Tuning an antibody interface against Microlunatus barstar

An arginine, flanked by a glutamate and a proline in one loop, is the landmark of this site on barstar (barnase inhibitor) from Microlunatus. The binder is an antibody Fv, numbered sequentially along each chain. All structures and outcomes below are model predictions, untested by experiment.

Target: MSGLRGGVRRVLGPAEEVGALLAEDGWDVGLVPRAGDDAALWDGLTSALALPGWFGRNLDALEEALHDLERPTALVVAAWWAYATARPDRWASLLELLTGRSAEEPPLLVVLAD

Starting design: VH: QVQLVQSGAEVKKPGSSVKVSCKASGGTSNINDISWVRQAPGQGLEWMGWISASADYTNYAQKFQGRVIITADESSNTAYMELNSLKSEDTAVYYCAKRLPAVPESPYIIRSSPDDIWGQGTMVTVSS VL: DIVLTQTPLSLPVSLGDQASISCRSSQSLLHSNGNTYLHWYLQKPGQSPKLLIYKVSNRLSGVPDRFSGSGSGTDFTLKISRVEAEDLGVYFCSQSLRGNWYTFGAGTKLELK

Predicted complex (target, then binder):
Amino acid sequence: MSGLRGGVRRVLGPAEEVGALLAEDGWDVGLVPRAGDDAALWDGLTSALALPGWFGRNLDALEEALHDLERPTALVVAAWWAYATARPDRWASLLELLTGRSAEEPPLLVVLAD
Amino acid sequence: QVQLVQSGAEVKKPGSSVKVSCKASGGTSNINDISWVRQAPGQGLEWMGWISASADYTNYAQKFQGRVIITADESSNTAYMELNSLKSEDTAVYYCAKRLPAVPESPYIIRSSPDDIWGQGTMVTVSS
Amino acid sequence: DIVLTQTPLSLPVSLGDQASISCRSSQSLLHSNGNTYLHWYLQKPGQSPKLLIYKVSNRLSGVPDRFSGSGSGTDFTLKISRVEAEDLGVYFCSQSLRGNWYTFGAGTKLELK
Repeated sequence: MSGLRGGVRRVLGPAEEVGALLAEDGWDVGLVPRAGDDAALWDGLTSALALPGWFGRNLDALEEALHDLERPTALVVAAWWAYATARPDRWASLLELLTGRSAEEPPLLVVLAD
Repeated sequence: QVQLVQSGAEVKKPGSSVKVSCKASGGTSNINDISWVRQAPGQGLEWMGWISASADYTNYAQKFQGRVIITADESSNTAYMELNSLKSEDTAVYYCAKRLPAVPESPYIIRSSPDDIWGQGTMVTVSS
Repeated sequence: DIVLTQTPLSLPVSLGDQASISCRSSQSLLHSNGNTYLHWYLQKPGQSPKLLIYKVSNRLSGVPDRFSGSGSGTDFTLKISRVEAEDLGVYFCSQSLRGNWYTFGAGTKLELK
């Protein structure tokens, strides 16, 4: 994991193990558990990013929250394929937003775990 | 079990530069999450900046922006702090500090431990 | 910038006294995750600083229970119920609210009368 900048990566391995290695390297790590629907996805993102109870649970609100990050942040999405297959159009929009933010600073690293 | 060992004391002239090293050893520790803090004689602690080598990211306190360069060499497990254009008020003990390995804050969040280890300090004296 | 103001700057005590040190922050240290990122360090003469208490009230392993931290928002207190000789030195409050830059209070020197 050494020398990674922000971006989107797919890894083979348990999300928690990948997250622990990234945290040792100085990343703030948020773990998004397997999500089979929108509610589970937004619950996971809210928890992984420690967002407040008034968070709007939509892409515009998420973009604003990600803009406010002040440390290198790794968002580790467990079983990413579950949401991607359940809601492919929404997954594509989410991934586009995350990819765009991952090119900015401070670095955002999105890890898609199986 | 992790230790941070810093380079020895230095005496420098105004206008010159100093580069202090900080080597991590012991355990499985790495050099990726290192802060630099200085302390002028009889004064308080002043945070200078921080590096994450893994994220290829440095952040400097505004006071030192443009004069300080913090780097890391992962192959030698060593971080460096270089301070340029030295003045007599830069006379201080310079510390490196590393936060200890992360523990989960929740099932969803893993962050570096609030506990830390500090190097022994490096005295830098700037005098003509 | 977040400014931490400690009072008093010097605290003369006799061994066995209770000691109380205040730290006030220019803005709230409460994070949206529910944590408050205010910490206390002790620096003994000739030594590097050592963390005693993190996130207001959590003592590190090995820190005696005569040390306690309290407070919320912008106002924080470190108390020592019975000062011992090894407690002498300079106490700093510190904040890490944003995680990528820190500030320290100016310090409180705990010293014998």

The arginine is target R71, which faces heavy CDR-H2 and light CDR-L3, while heavy CDR-H3 runs along the target's V29–L31 strand. The starting design is the first lead.

Trial 1. Heavy N32P/D33E/S54V alters CDR-H1 and CDR-H2. N32 hydrogen-bonds to target D25, D33 rests on target G26, and S54 bonds to target W27 and the L4 backbone. The modelled interface deteriorates sharply, leaving no reliable pose. Proline and valine cannot donate side-chain hydrogen bonds, a plausible cause, though no mutation is isolated.

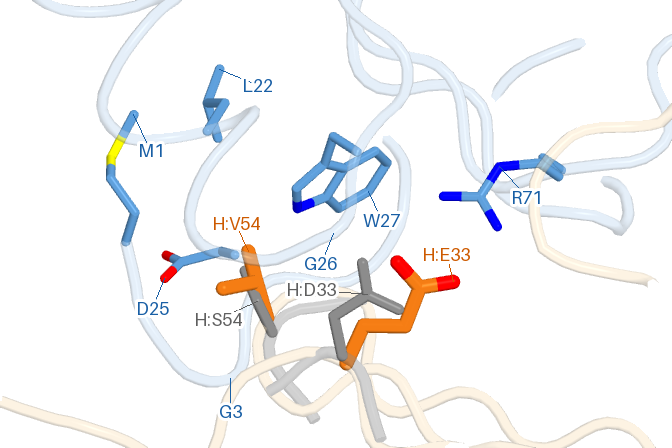
Heavy S54V and D33E, overlaid on the earlier pose near target D25, G26 and W27, with old side chains gray, new ones orange and target residues blue. Each close-up shows one of several predicted models, with close polar atoms joined by dashes; the description keeps to bonds found in a majority of the models.

Trial 2. Heavy I110V shortens a CDR-H3 residue that contacts target G19, A23, V29 and L31 and pairs with the V29 backbone. The predicted loss is large, and the binder's placement becomes uncertain. Valine, one carbon smaller, probably reaches too little of this hydrophobic patch.

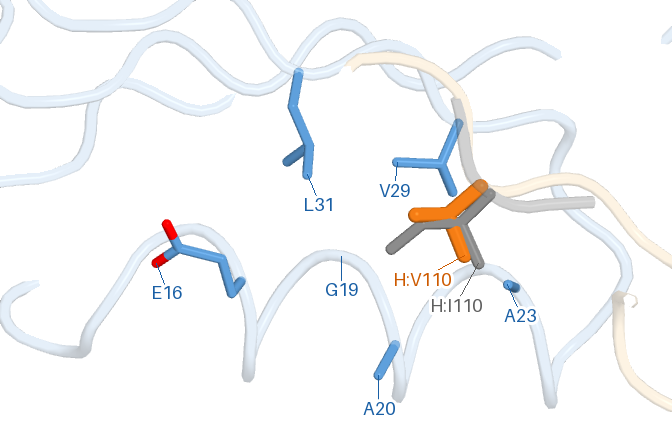
Heavy I110V beside target A23, V29 and L31.

Trial 3. Heavy S52N/I109F replaces a CDR-H2 serine bonded to the target D25 backbone and a CDR-H3 isoleucine lying against target A50. The variant outperforms in silico and becomes the current lead. N52 bonds to the target G26 backbone and F109 meets target D28, while heavy A55 and S112 gain contacts with target P107 and A23, respectively. The amide's longer reach or the ring's broader surface could be responsible.

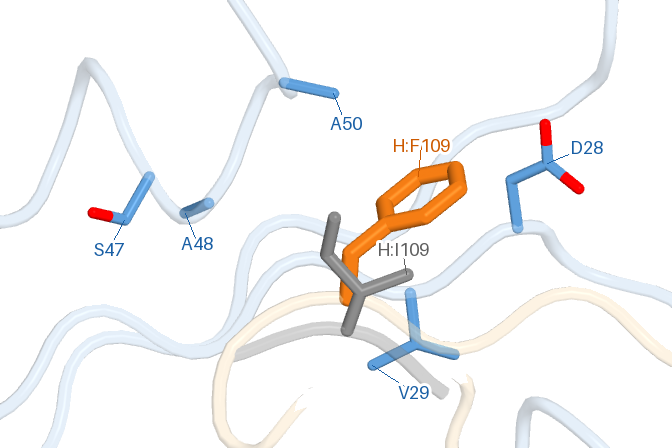
Heavy I109F near target D28 and A50.

Trial 4. Heavy N52V/A53G is combined with light R98Y. N52 holds the target G26 backbone, A53 has no steady contact, and R98 forms a salt bridge with target E70. A large predicted loss follows, with no dependable pose. Removing both a hydrogen-bonding amide and a charge pair is a likely explanation.

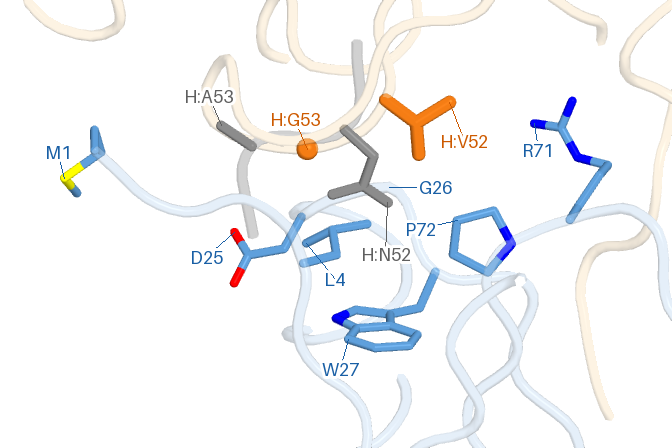
Heavy N52V and A53G near target D25, G26 and W27.

Trial 5. Heavy N30S/S54N accompanies light G99A. N30 bonds to target D25, S54 touches D25 and bonds to W27, and the G99 backbone bonds to target R71. This variant underperforms in silico. N54 keeps the W27 bond and adds backbone partners at target M1 and L4, but S30 only grazes D25, and A99 leans on R71 without bonding. The lost bonds may outweigh the new ones.

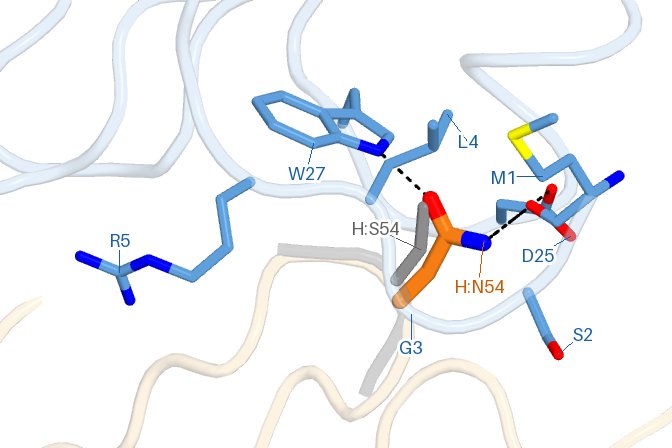
Heavy S54N among target M1, L4, D25 and W27.

Trial 6. Heavy S54G alone removes the side chain that meets target D25 and W27. The modelled interface deteriorates. Glycine makes a backbone bond to target L4 but loses both side-chain contacts, suggesting that serine's small polar group is useful here.

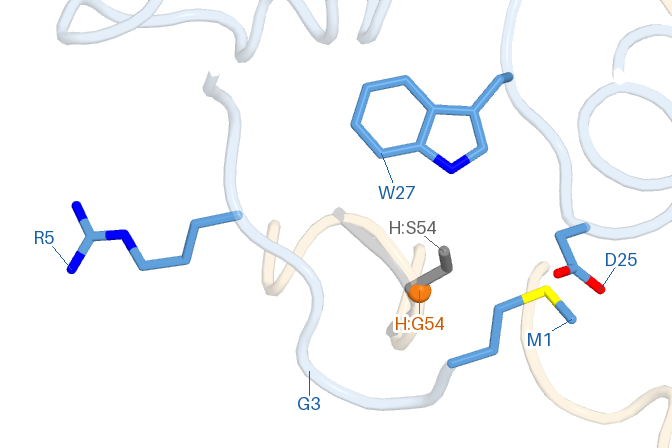
Heavy S54G near target D25 and W27.

Trial 7. Heavy D33F/Y57K/R111T spans all three heavy loops. D33 touches target G26, Y57 covers target P72, P106 and P107, and R111 pairs with target D28 while lying near the like-charged R71. The variant underperforms badly in silico and finds no convincing pose. Losing either the salt bridge or an aromatic ring suited to prolines could explain this, as could the bulk of F33.

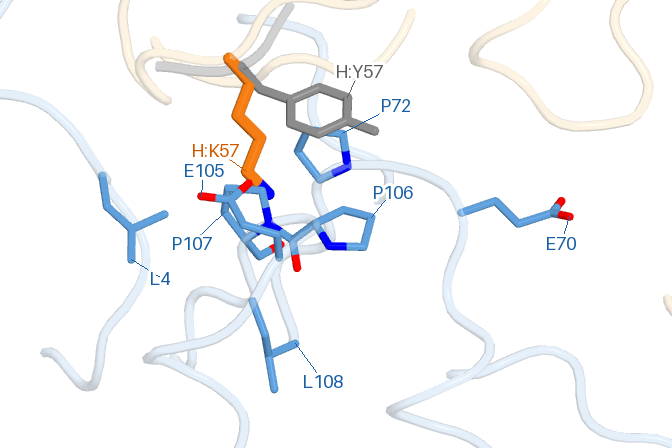
Heavy Y57K, overlaid on the earlier pose beside target P72, P106 and P107.

Trial 8. Heavy I110M joins light N100S. I110 sits on target A23 and V29, and N100 touches target E70. The prediction is essentially unchanged, so the current lead stays. M110 preserves the packing and the V29 backbone bond and also reaches target G19, whereas S100 only brushes E70 and R71. Methionine appears to be an acceptable fit.

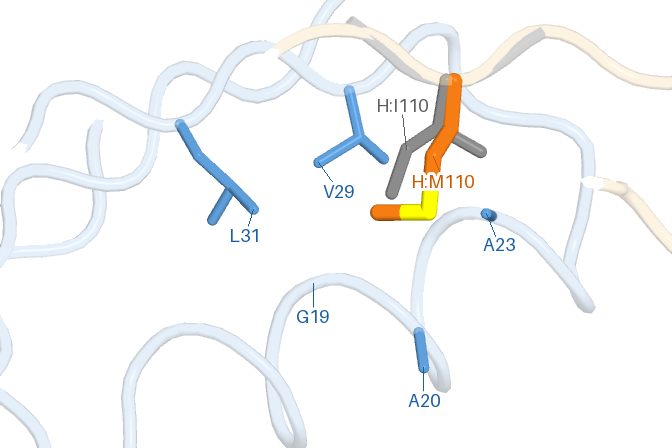
Heavy I110M against target G19, A23 and V29.

Trial 9. Heavy I110M, again at the target A23/V29 patch, now comes with light S96D/W101R, at CDR-L3 positions lacking steady target contact. The result is a predicted gain, and all three mutations are carried forward. M110 makes the same contacts as isoleucine, and D96 and R101 make no lasting ones. Heavy N52 adds a bond to the target D25 backbone as heavy N30 loses its bond to that residue. These contacts do not readily explain the gain.

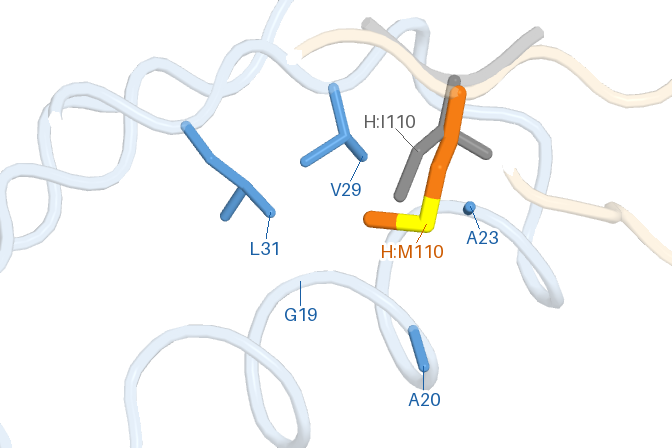
Heavy I110M beside target A23 and V29.

Trial 10. Heavy M110I restores isoleucine against target A23 and V29, while light N100D changes a residue at the fringe of target E70. The modelled interface deteriorates severely, and no pose is trustworthy. Because isoleucine served in earlier leads, suspicion falls on placing an aspartate near a glutamate, although that mutation is not tested alone.

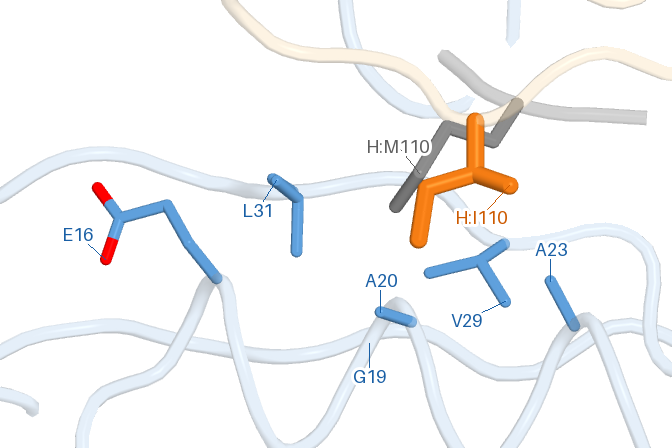
Heavy M110I near target A23, V29 and L31.

Trial 11. Heavy W50Q replaces the CDR-H2 tryptophan resting on target P72. This single mutation brings a large predicted loss and an unresolved pose. A flexible polar amide presumably cannot replace the broad ring that supports the proline.

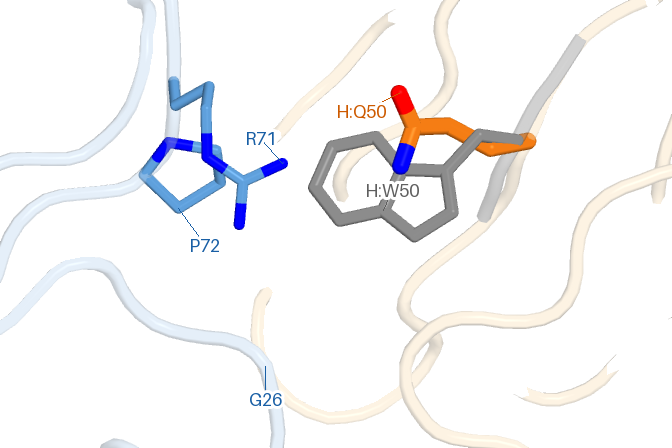
Heavy W50Q, overlaid on the earlier pose near target R71 and P72.

Trial 12. Heavy N30I/Y57R changes a residue in marginal contact with target D25 and the tyrosine covering target P72, P106 and P107. The variant falls far below the current lead in silico, without a settled pose. As in trial 7, a positive side chain replaces the ring, which suggests a poor match to the prolines, but both trials include other mutations.

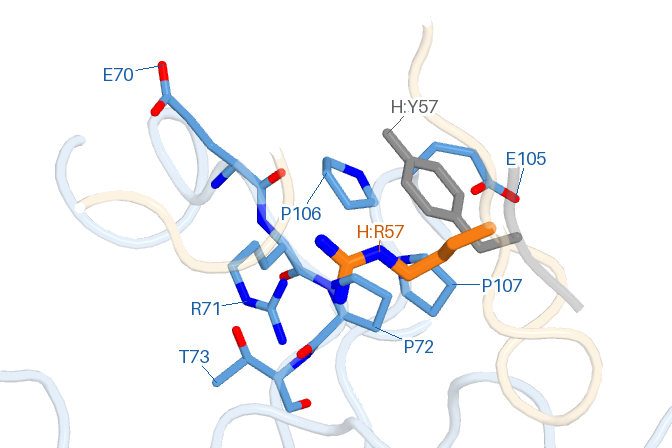
Heavy Y57R, overlaid on the earlier pose beside target P72, P106 and P107.

Trial 13. Heavy D116F changes a residue at the base of CDR-H3 with no steady target contact. The modelled interface improves, and the variant becomes the current lead. F116 also stays clear of the target, yet heavy A102 and light N100 gain bonds to the backbones of target A23 and E70, respectively, while heavy S54 loses its packing on D25. The effect is probably indirect, perhaps through loop positioning.

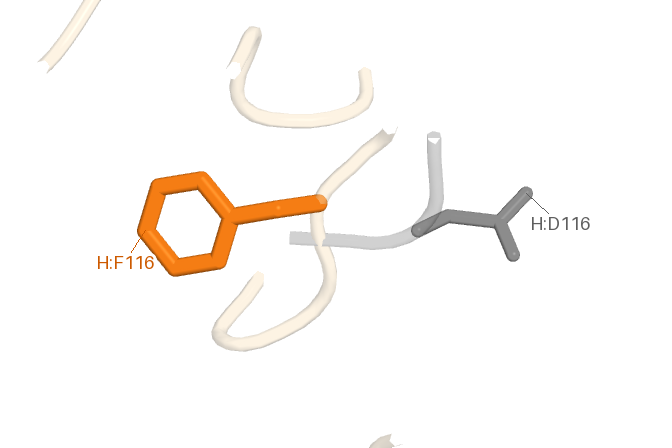
Heavy D116F, with no target residue close enough to be drawn.

Trial 14. Heavy A55L is paired with light G99W. A55 nestles among target W27, P72 and P107, and the G99 backbone bonds to target R71. The predicted loss is large, with no credible pose. Both mutations enlarge small residues in close contact, so crowding at either is plausible.

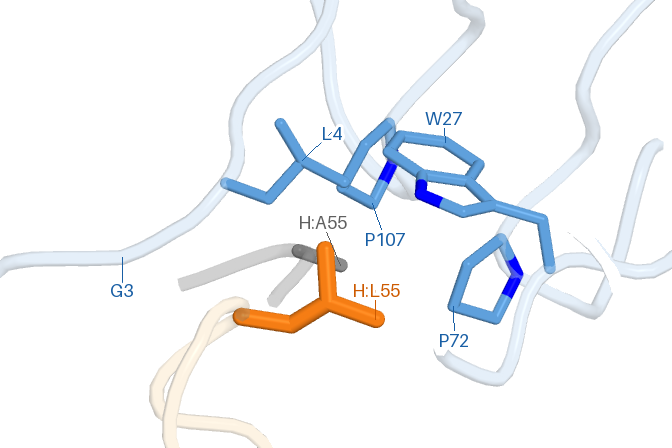
Heavy A55L among target W27, P72 and P107.

The best design comes from trial 13 and carries heavy S52N/I109F/I110M/D116F and light S96D/W101R. It far outperforms the starting design in silico, with a confidently predicted interface.

Final design: VH: QVQLVQSGAEVKKPGSSVKVSCKASGGTSNINDISWVRQAPGQGLEWMGWINASADYTNYAQKFQGRVIITADESSNTAYMELNSLKSEDTAVYYCAKRLPAVPESPYFMRSSPDFIWGQGTMVTVSS VL: DIVLTQTPLSLPVSLGDQASISCRSSQSLLHSNGNTYLHWYLQKPGQSPKLLIYKVSNRLSGVPDRFSGSGSGTDFTLKISRVEAEDLGVYFCSQDLRGNRYTFGAGTKLELK

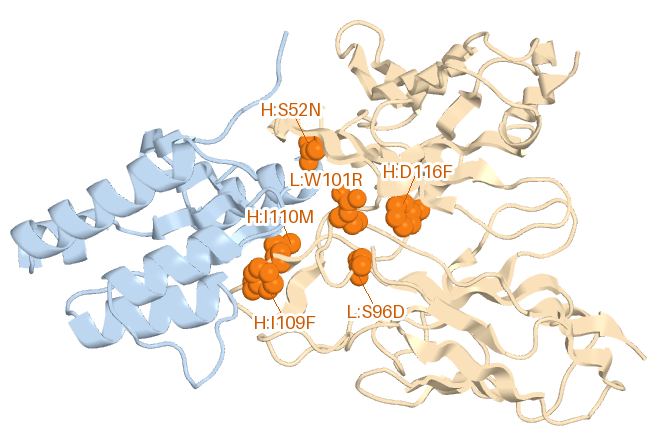
The final complex, with the target pale blue, the binder pale orange and side chains that differ from the start as orange spheres.

Against this target, the predictions favor tryptophan at heavy 50 on target P72, and isoleucine or methionine at heavy 110 on target A23 and V29, with CDR-H3 pairing along the strand. They also favor serine at heavy 54 beside target W27. Trials with several mutations give more tentative support to tyrosine at heavy 57 over the prolines, asparagines at heavy 32 and 52 near target D25 and G26, and arginine at light 98 opposite target E70. The predictions discourage valine at heavy 110, glycine at heavy 54 and glutamine at heavy 50 and, less certainly, positive charge at heavy 57, negative charge at light 100 and bulk at heavy 55 or light 99. They also reward looking beyond the contact surface, as phenylalanine at heavy 116 shows.